# Swapping side chains on a nanobody against a helix-turn-helix protein

The target was a helix-turn-helix domain-containing protein from Catenibacterium: MNDLKMLTVEEVTDLLNTSKNTLTTLRETGALKAIKTGKNYMYSQEAVKRFQATFEGYSMDNLVNINASIEDVKSKQLGA

The starting binder was a nanobody (VHH): EVQLVESGGGVVQPGGSLRLSCAASGSISGIQIMAWYRQAPGKQRELVALILDDGITDSADSVKGRFTISRVNAKDTVYLQMNSLRPEDTALYYCYMRKLVGGIQSRYWGQGTLVTVSS

In silico complex, binder last:
Amino acid sequence: MNDLKMLTVEEVTDLLNTSKNTLTTLRETGALKAIKTGKNYMYSQEAVKRFQATFEGYSMDNLVNINASIEDVKSKQLGA
Amino acid sequence: EVQLVESGGGVVQPGGSLRLSCAASGSISGIQIMAWYRQAPGKQRELVALILDDGITDSADSVKGRFTISRVNAKDTVYLQMNSLRPEDTALYYCYMRKLVGGIQSRYWGQGTLVTVSS
Repeated sequence: MNDLKMLTVEEVTDLLNTSKNTLTTLRETGALKAIKTGKNYMYSQEAVKRFQATFEGYSMDNLVNINASIEDVKSKQLGA
Repeated sequence: EVQLVESGGGVVQPGGSLRLSCAASGSISGIQIMAWYRQAPGKQRELVALILDDGITDSADSVKGRFTISRVNAKDTVYLQMNSLRPEDTALYYCYMRKLVGGIQSRYWGQGTLVTVSS
């Protein structure tokens, strides 16, 4: 059974091997959901797993690519 | 619920400039992404540039350094400054906005404004 521990920004950047700036963009575009507790954002382990599963095979390295990936995933969900 | 109206398109010579405007009306609370797309005849619609609520921008490689997206301080107007225009920039340009409210994303499109770059 997975831990119910909420992940910090630092833990998520380590798990995803990415930068804080990229993580911020993923949150702001809606690609990766977070919970804001005051000034801090926390991430559930399920949200990170869902992000990894949803965007496997996509480029998520900059704002243009993140947006294109979100739209492509949406179109495939509607088309299926 | 949100209506987008583009303006500023026209015919321009290569190397010229145009500024496109997009006015949003209706329930514009919650808009987090504003963008311009374009579609040339026989091609797929492509992202040109986008701007987030916090002011972060990005643009497609094909227009980088030539096109700049911006907005006024409110979320109701977004601009695309197009410089050094080329014939391959000829397309119908669409304003696009995306709301994110309660985890639900809603997408809004304008009807388009035509840009023709011809020698």

All structures and outcomes here were computed, and none was tested experimentally. Numbering is sequential along each chain, without an antibody scheme.

The nanobody sat against a mostly helical surface. Its framework L47 and CDR2 residues L50, L52 and D58 covered target L63 and V64, while its I33, L52 and D54 lay against target E28 and T29. Binder Y37 and R98 hydrogen-bonded to target N67, and Y96, R98 and R107 in CDR3 engaged target E71. Each mutant was made from the best design so far, called the reference.

## 1. Y96W

In CDR3, Y96 hydrogen-bonded to target E71. For the Y96W mutant, expected binding was far weaker than the reference's. No reliable pose emerged, perhaps because the bulkier ring, lacking a hydroxyl, fitted poorly in this particular design.

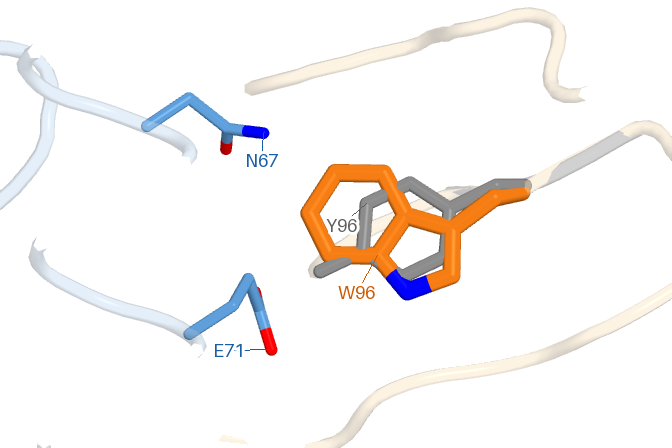
Y96W overlaid on the earlier pose near target N67 and E71, with the old side chain gray, the new one orange and target residues blue. These views use one predicted model apiece and draw its polar contacts as dashes; the text goes by what most predictions agree on, which may be fewer bonds.

## 2. T57Q

T57 in CDR2 only grazed target L63. Next to the reference, the T57Q mutant was predicted to bind better, and it became the new reference. Glutamine grazed the same residue, so the contacts did not explain the gain.

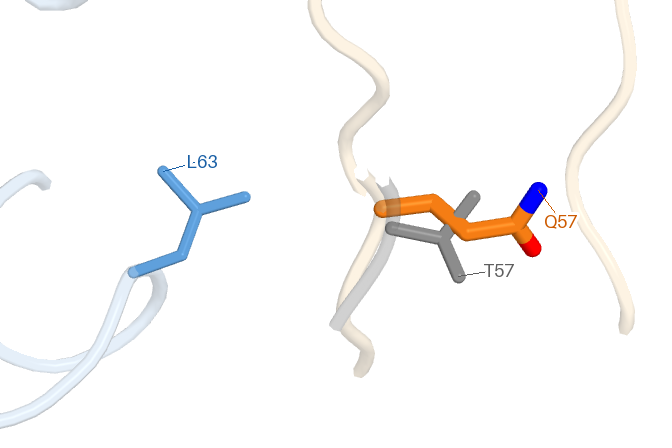
T57Q beside target L63.

## 3. L52I and R107K

Binder L52 rested on target E28 and L63, while binder R107 formed a salt bridge with target E71 and lay against target K74. In the model, L52I with R107K appeared to leave the nanobody far worse at binding. Its placement became uncertain, and neither swap could be singled out.

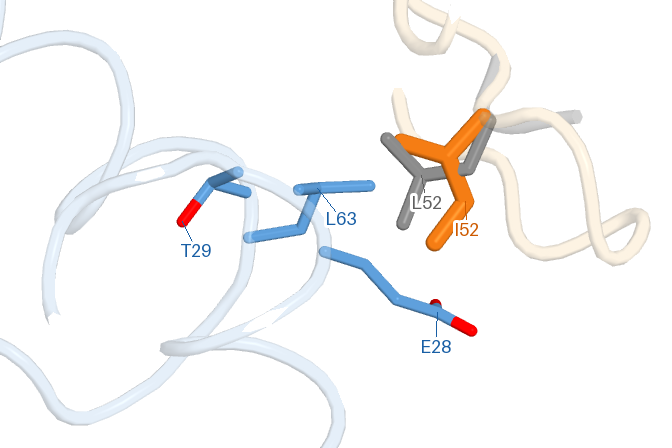
L52I overlaid on the earlier pose near target E28, T29 and L63.

## 4. L52Y

This swap put tyrosine where L52 met target E28 and L63. Expected binding was much weaker than the reference's. The mutant found no dependable pose, possibly because the ring was too large for the site.

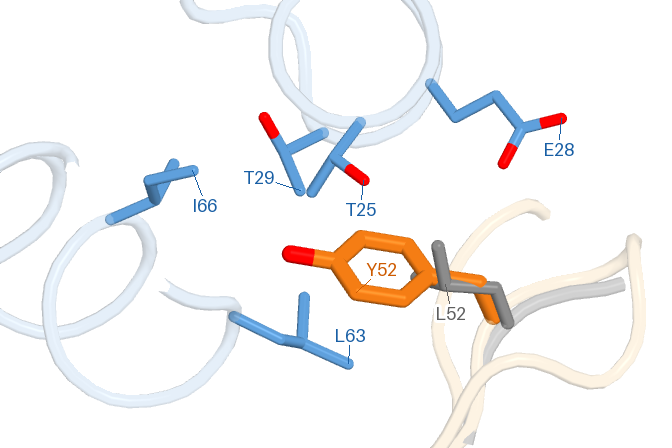
L52Y overlaid on the earlier pose near target E28, T29 and L63.

## 5. G30N and Q57T

Binder G30 in CDR1 had no lasting target contact, and binder Q57 brushed target L63. Next to the reference, the G30N and Q57T mutant was predicted to bind far worse. No clear pose formed. Undoing the earlier gain or losing glycine's flexibility could have contributed.

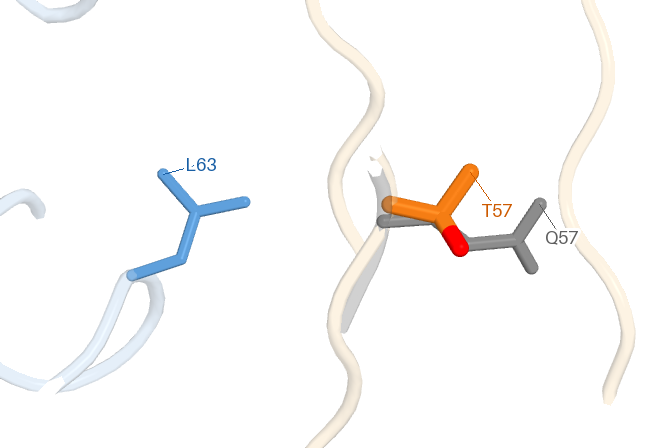
Q57T beside target L63.

## 6. D58S

D58 in CDR2 nestled against target L63 and V64, hydrogen-bonding to the latter's backbone. In the model, D58S appeared to weaken binding greatly. The pose was unresolved; serine may have been too short to reach that backbone.

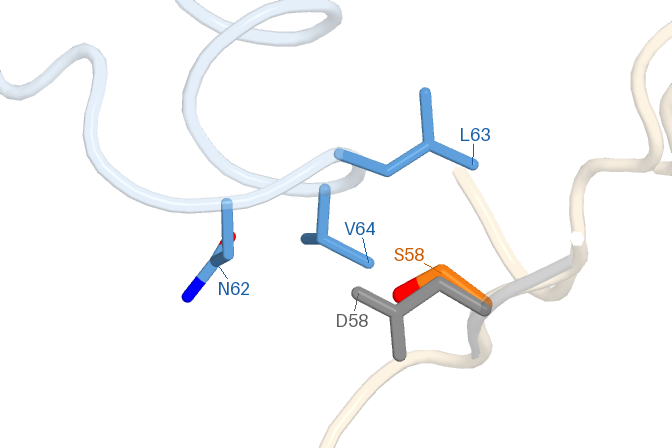
D58S overlaid on the earlier pose near target N62, L63 and V64.

## 7. R107H

Binder R107 paired with target E71 and touched target K74 despite their shared positive charge. For R107H, expected binding was far weaker than the reference's. No convincing placement emerged. Histidine, shorter and mostly uncharged, probably could not sustain the salt bridge.

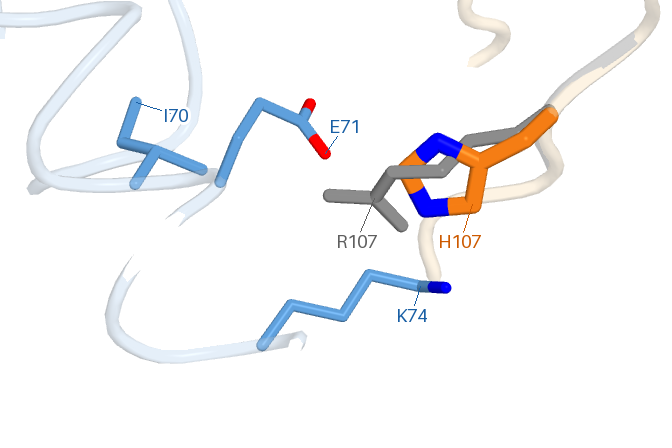
R107H overlaid on the earlier pose near target I70, E71 and K74.

## 8. L50I

L50 in CDR2 sat against target L63, V64 and N67. Next to the reference, the L50I mutant was predicted to bind better, and the swap was carried forward with T57Q. Isoleucine touched target L63 and N67, and binder D54 gained contact with target E28. Branching nearer the backbone may have improved the fit while keeping the position hydrophobic.

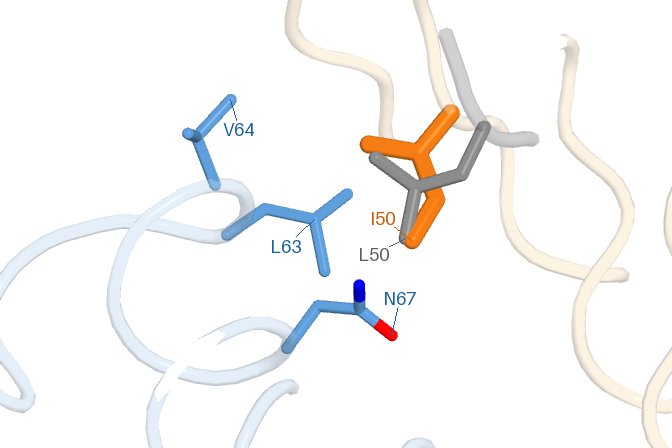
L50I beside target L63, V64 and N67.

## 9. I33M and Q57T

I33 in CDR1 leaned on target T29, and binder Q57 skimmed target L63. In the model, I33M with Q57T appeared to leave the nanobody much worse at binding. Methionine only grazed target N67, while threonine still skimmed target L63. Both the lost packing and the reversion may have mattered.

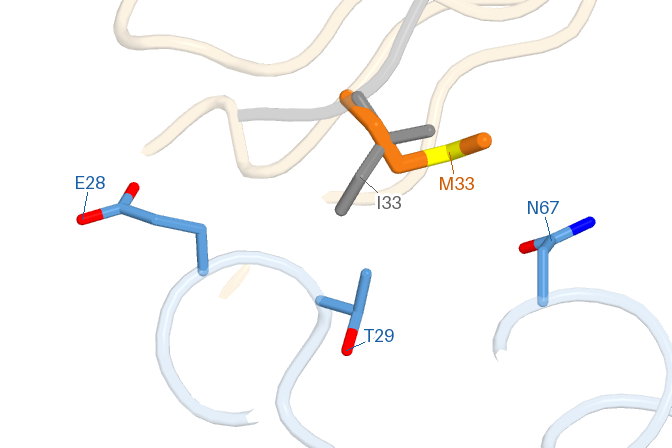
I33M near target E28, T29 and N67.

## 10. L100N

L100 in CDR3 lightly touched target R27 through G30. For L100N, expected binding was far weaker than the reference's. Asparagine made no lasting contact, binder D54 stopped packing against target E28, and binder R98 lost its hydrogen bond to target N67. The swap may have shifted neighbouring loops.

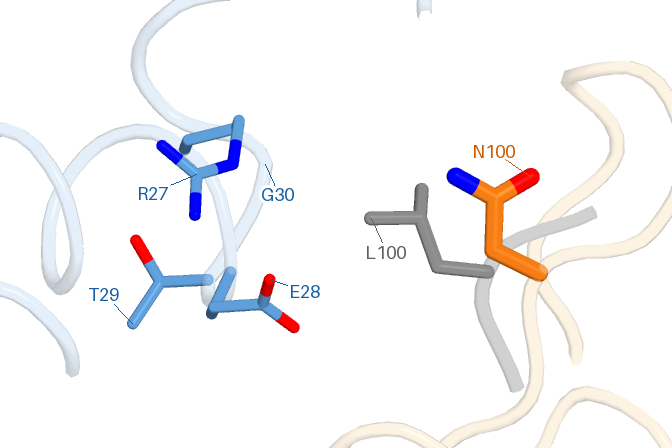
L100N near target R27, E28, T29 and G30.

## 11. I50F and D58R

Binder I50 touched target L63 and N67, while binder D58 lay on target L63 and V64 and bonded to the latter's backbone. Next to the reference, the I50F and D58R mutant was predicted to bind far worse. It had no trustworthy pose. Crowding by either larger side chain, or loss of the backbone bond, was a plausible cause.

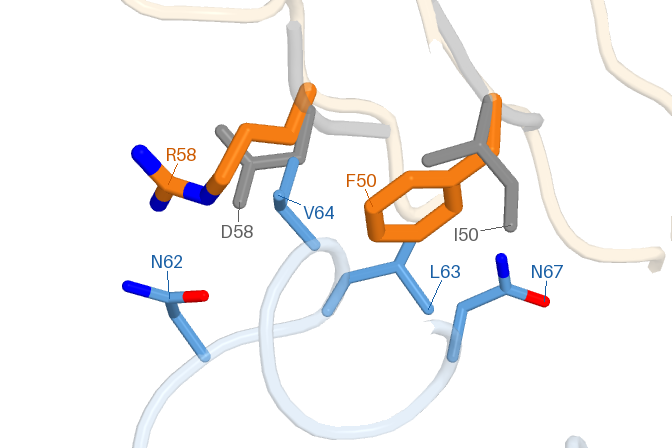
I50F and D58R overlaid on the earlier pose near target N62, L63, V64 and N67.

## 12. L52Y and S59A

Binder L52 now rested on target T29 and L63, and binder S59 brushed target V64. In the model, L52Y with S59A appeared to weaken binding sharply. The uncertain pose echoed L52Y alone, again suggesting crowding, though alanine's share remained unknown.

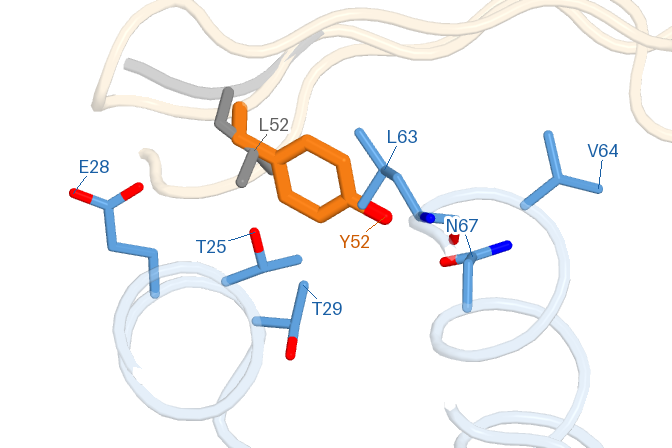
L52Y overlaid on the earlier pose near target residues including T29, L63 and V64.

## 13. V101S

V101 in CDR3 had no consistent target contact. For V101S, expected binding was on par with the reference's, and the swap was not kept. Serine also stayed clear of the target, which probably explained the tolerance. Binder D53 approached the like-charged target E28, against which binder D54 no longer packed.

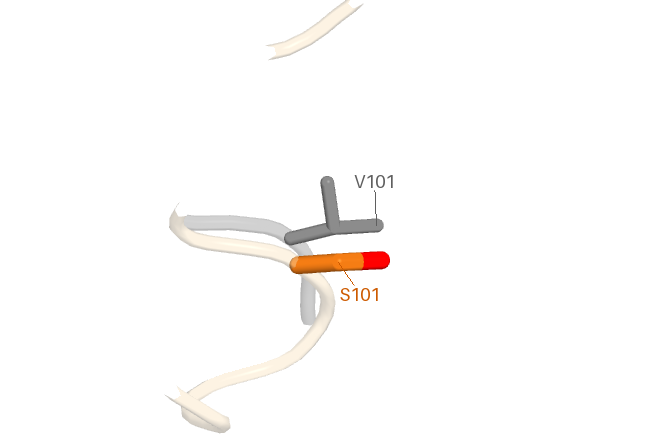
V101S, with no target residue close enough to draw.

## 14. L100Q

Here glutamine replaced the L100 that skimmed target R27 through G30. Next to the reference, this mutant was predicted to bind worse. Glutamine grazed only target G30, and binder D54 moved away from target E28. A new hydrogen bond from binder Q105 to the backbone of target T29 apparently did not compensate.

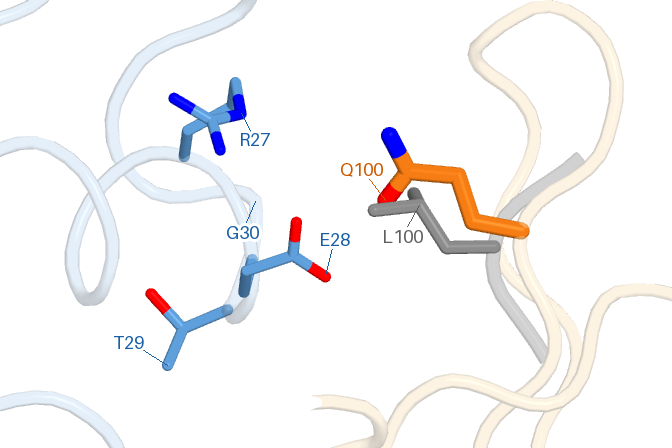
L100Q near target R27, E28, T29 and G30.

## 15. Y96V

Binder Y96 still hydrogen-bonded to target E71. In the model, Y96V appeared to leave the nanobody worse at binding. Valine, probably too short, made no lasting contact. Target E71 gained a hydrogen bond from binder Y37 but lost its salt bridge to binder R98, and binder R107 stopped packing against target K74.

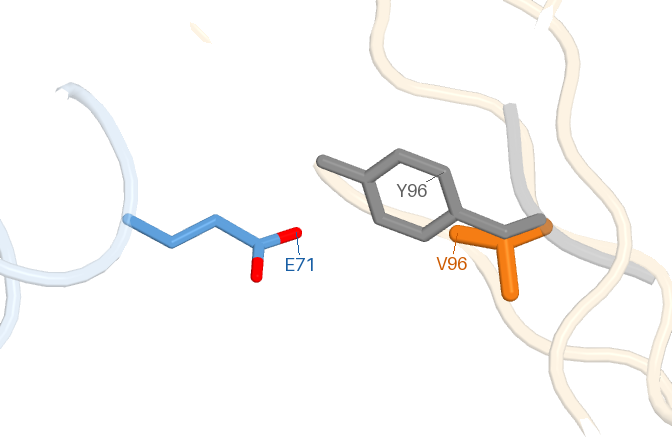
Y96V near target E71.

## 16. L52I

This swap put isoleucine where L52 met target T29 and L63. Expected binding was about level with the reference's, so leucine stayed. Isoleucine touched target T24, T25, E28 and L63. Binder D53 gained a backbone hydrogen bond to target E28, bringing like charges close, and binder D54 shifted its packing from target E28 to T24. These changes may have balanced out. The result cast suspicion on R107K in mutant 3, although the reference had since changed.

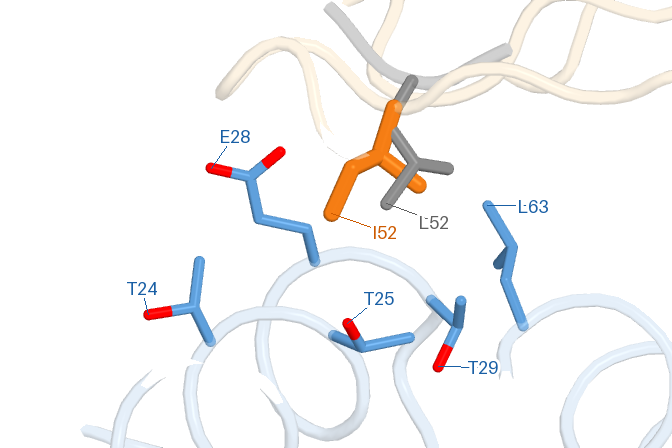
L52I beside target T24, T25, E28, T29 and L63.

## 17. Y96W and L100D

Binder Y96 bonded to target E71, and binder L100 brushed target R27 through G30. Next to the reference, the Y96W and L100D mutant was predicted to bind better, and both swaps were kept.

Tryptophan lay against target E71, while aspartate made no lasting contact. Binder D58 gained a hydrogen bond to the backbone of target L63. Binder R98 lost its links to target N67 and E71, and binder D54 its packing against target E28. Because Y96W alone had fared badly in the starting design, its effect probably depended on L100D, the earlier swaps, or both.

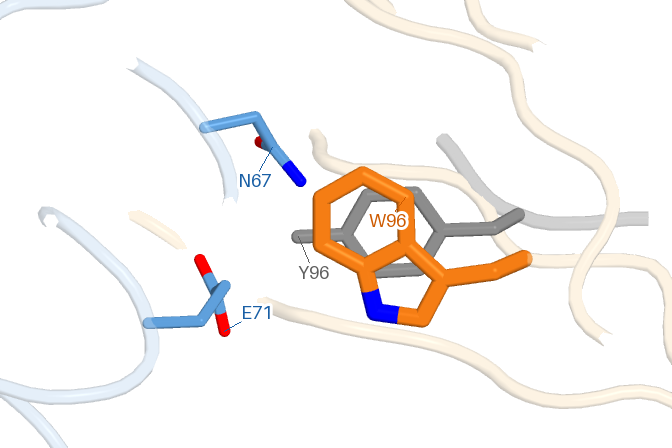
Y96W beside target N67 and E71.

## 18. R107F

Binder R107 lay against target E71 and K74, forming a salt bridge with the former. In the model, R107F appeared to leave the nanobody far worse at binding. No reliable pose remained, plausibly because an uncharged ring could not replace the salt bridge.

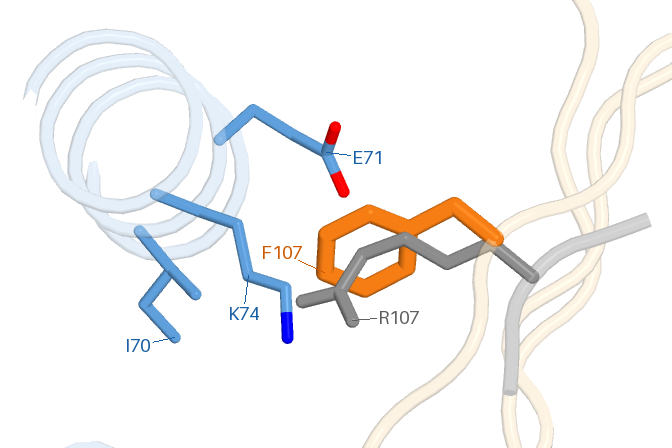
R107F overlaid on the earlier pose near target I70, E71 and K74.

## The resulting design and the target's preferences

The best design carried L50I, T57Q, Y96W and L100D: EVQLVESGGGVVQPGGSLRLSCAASGSISGIQIMAWYRQAPGKQRELVAIILDDGIQDSADSVKGRFTISRVNAKDTVYLQMNSLRPEDTALYYCWMRKDVGGIQSRYWGQGTLVTVSS

It was predicted to bind far better than the start, with a confidently modelled interface.

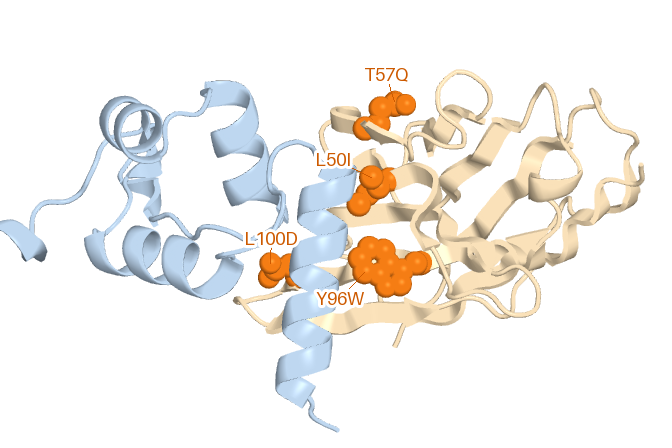
The final complex, with the target pale blue, the binder pale orange and side chains differing from the start as orange spheres.

The predictions favored aliphatic side chains over target L63 and V64, supplied by binder L47, I50 and either leucine or isoleucine at 52. Binder D58 held the backbone of that patch, and binder Y37 hydrogen-bonded to target N67. Glutamine was preferred to threonine at binder position 57, for reasons the contacts did not reveal.

Against target E71, the predictions favored arginine at binder position 107 and a large aromatic at 96. Tryptophan there succeeded only in the design that also carried D100, I50 and Q57.

On the binder, they argued against tyrosine at 52, serine at 58, valine at 96, asparagine or glutamine at 100, and histidine or phenylalanine at 107. G30N, I33M, I50F, D58R, S59A and R107K appeared only in unfavorable pairs, so their individual effects remained uncertain.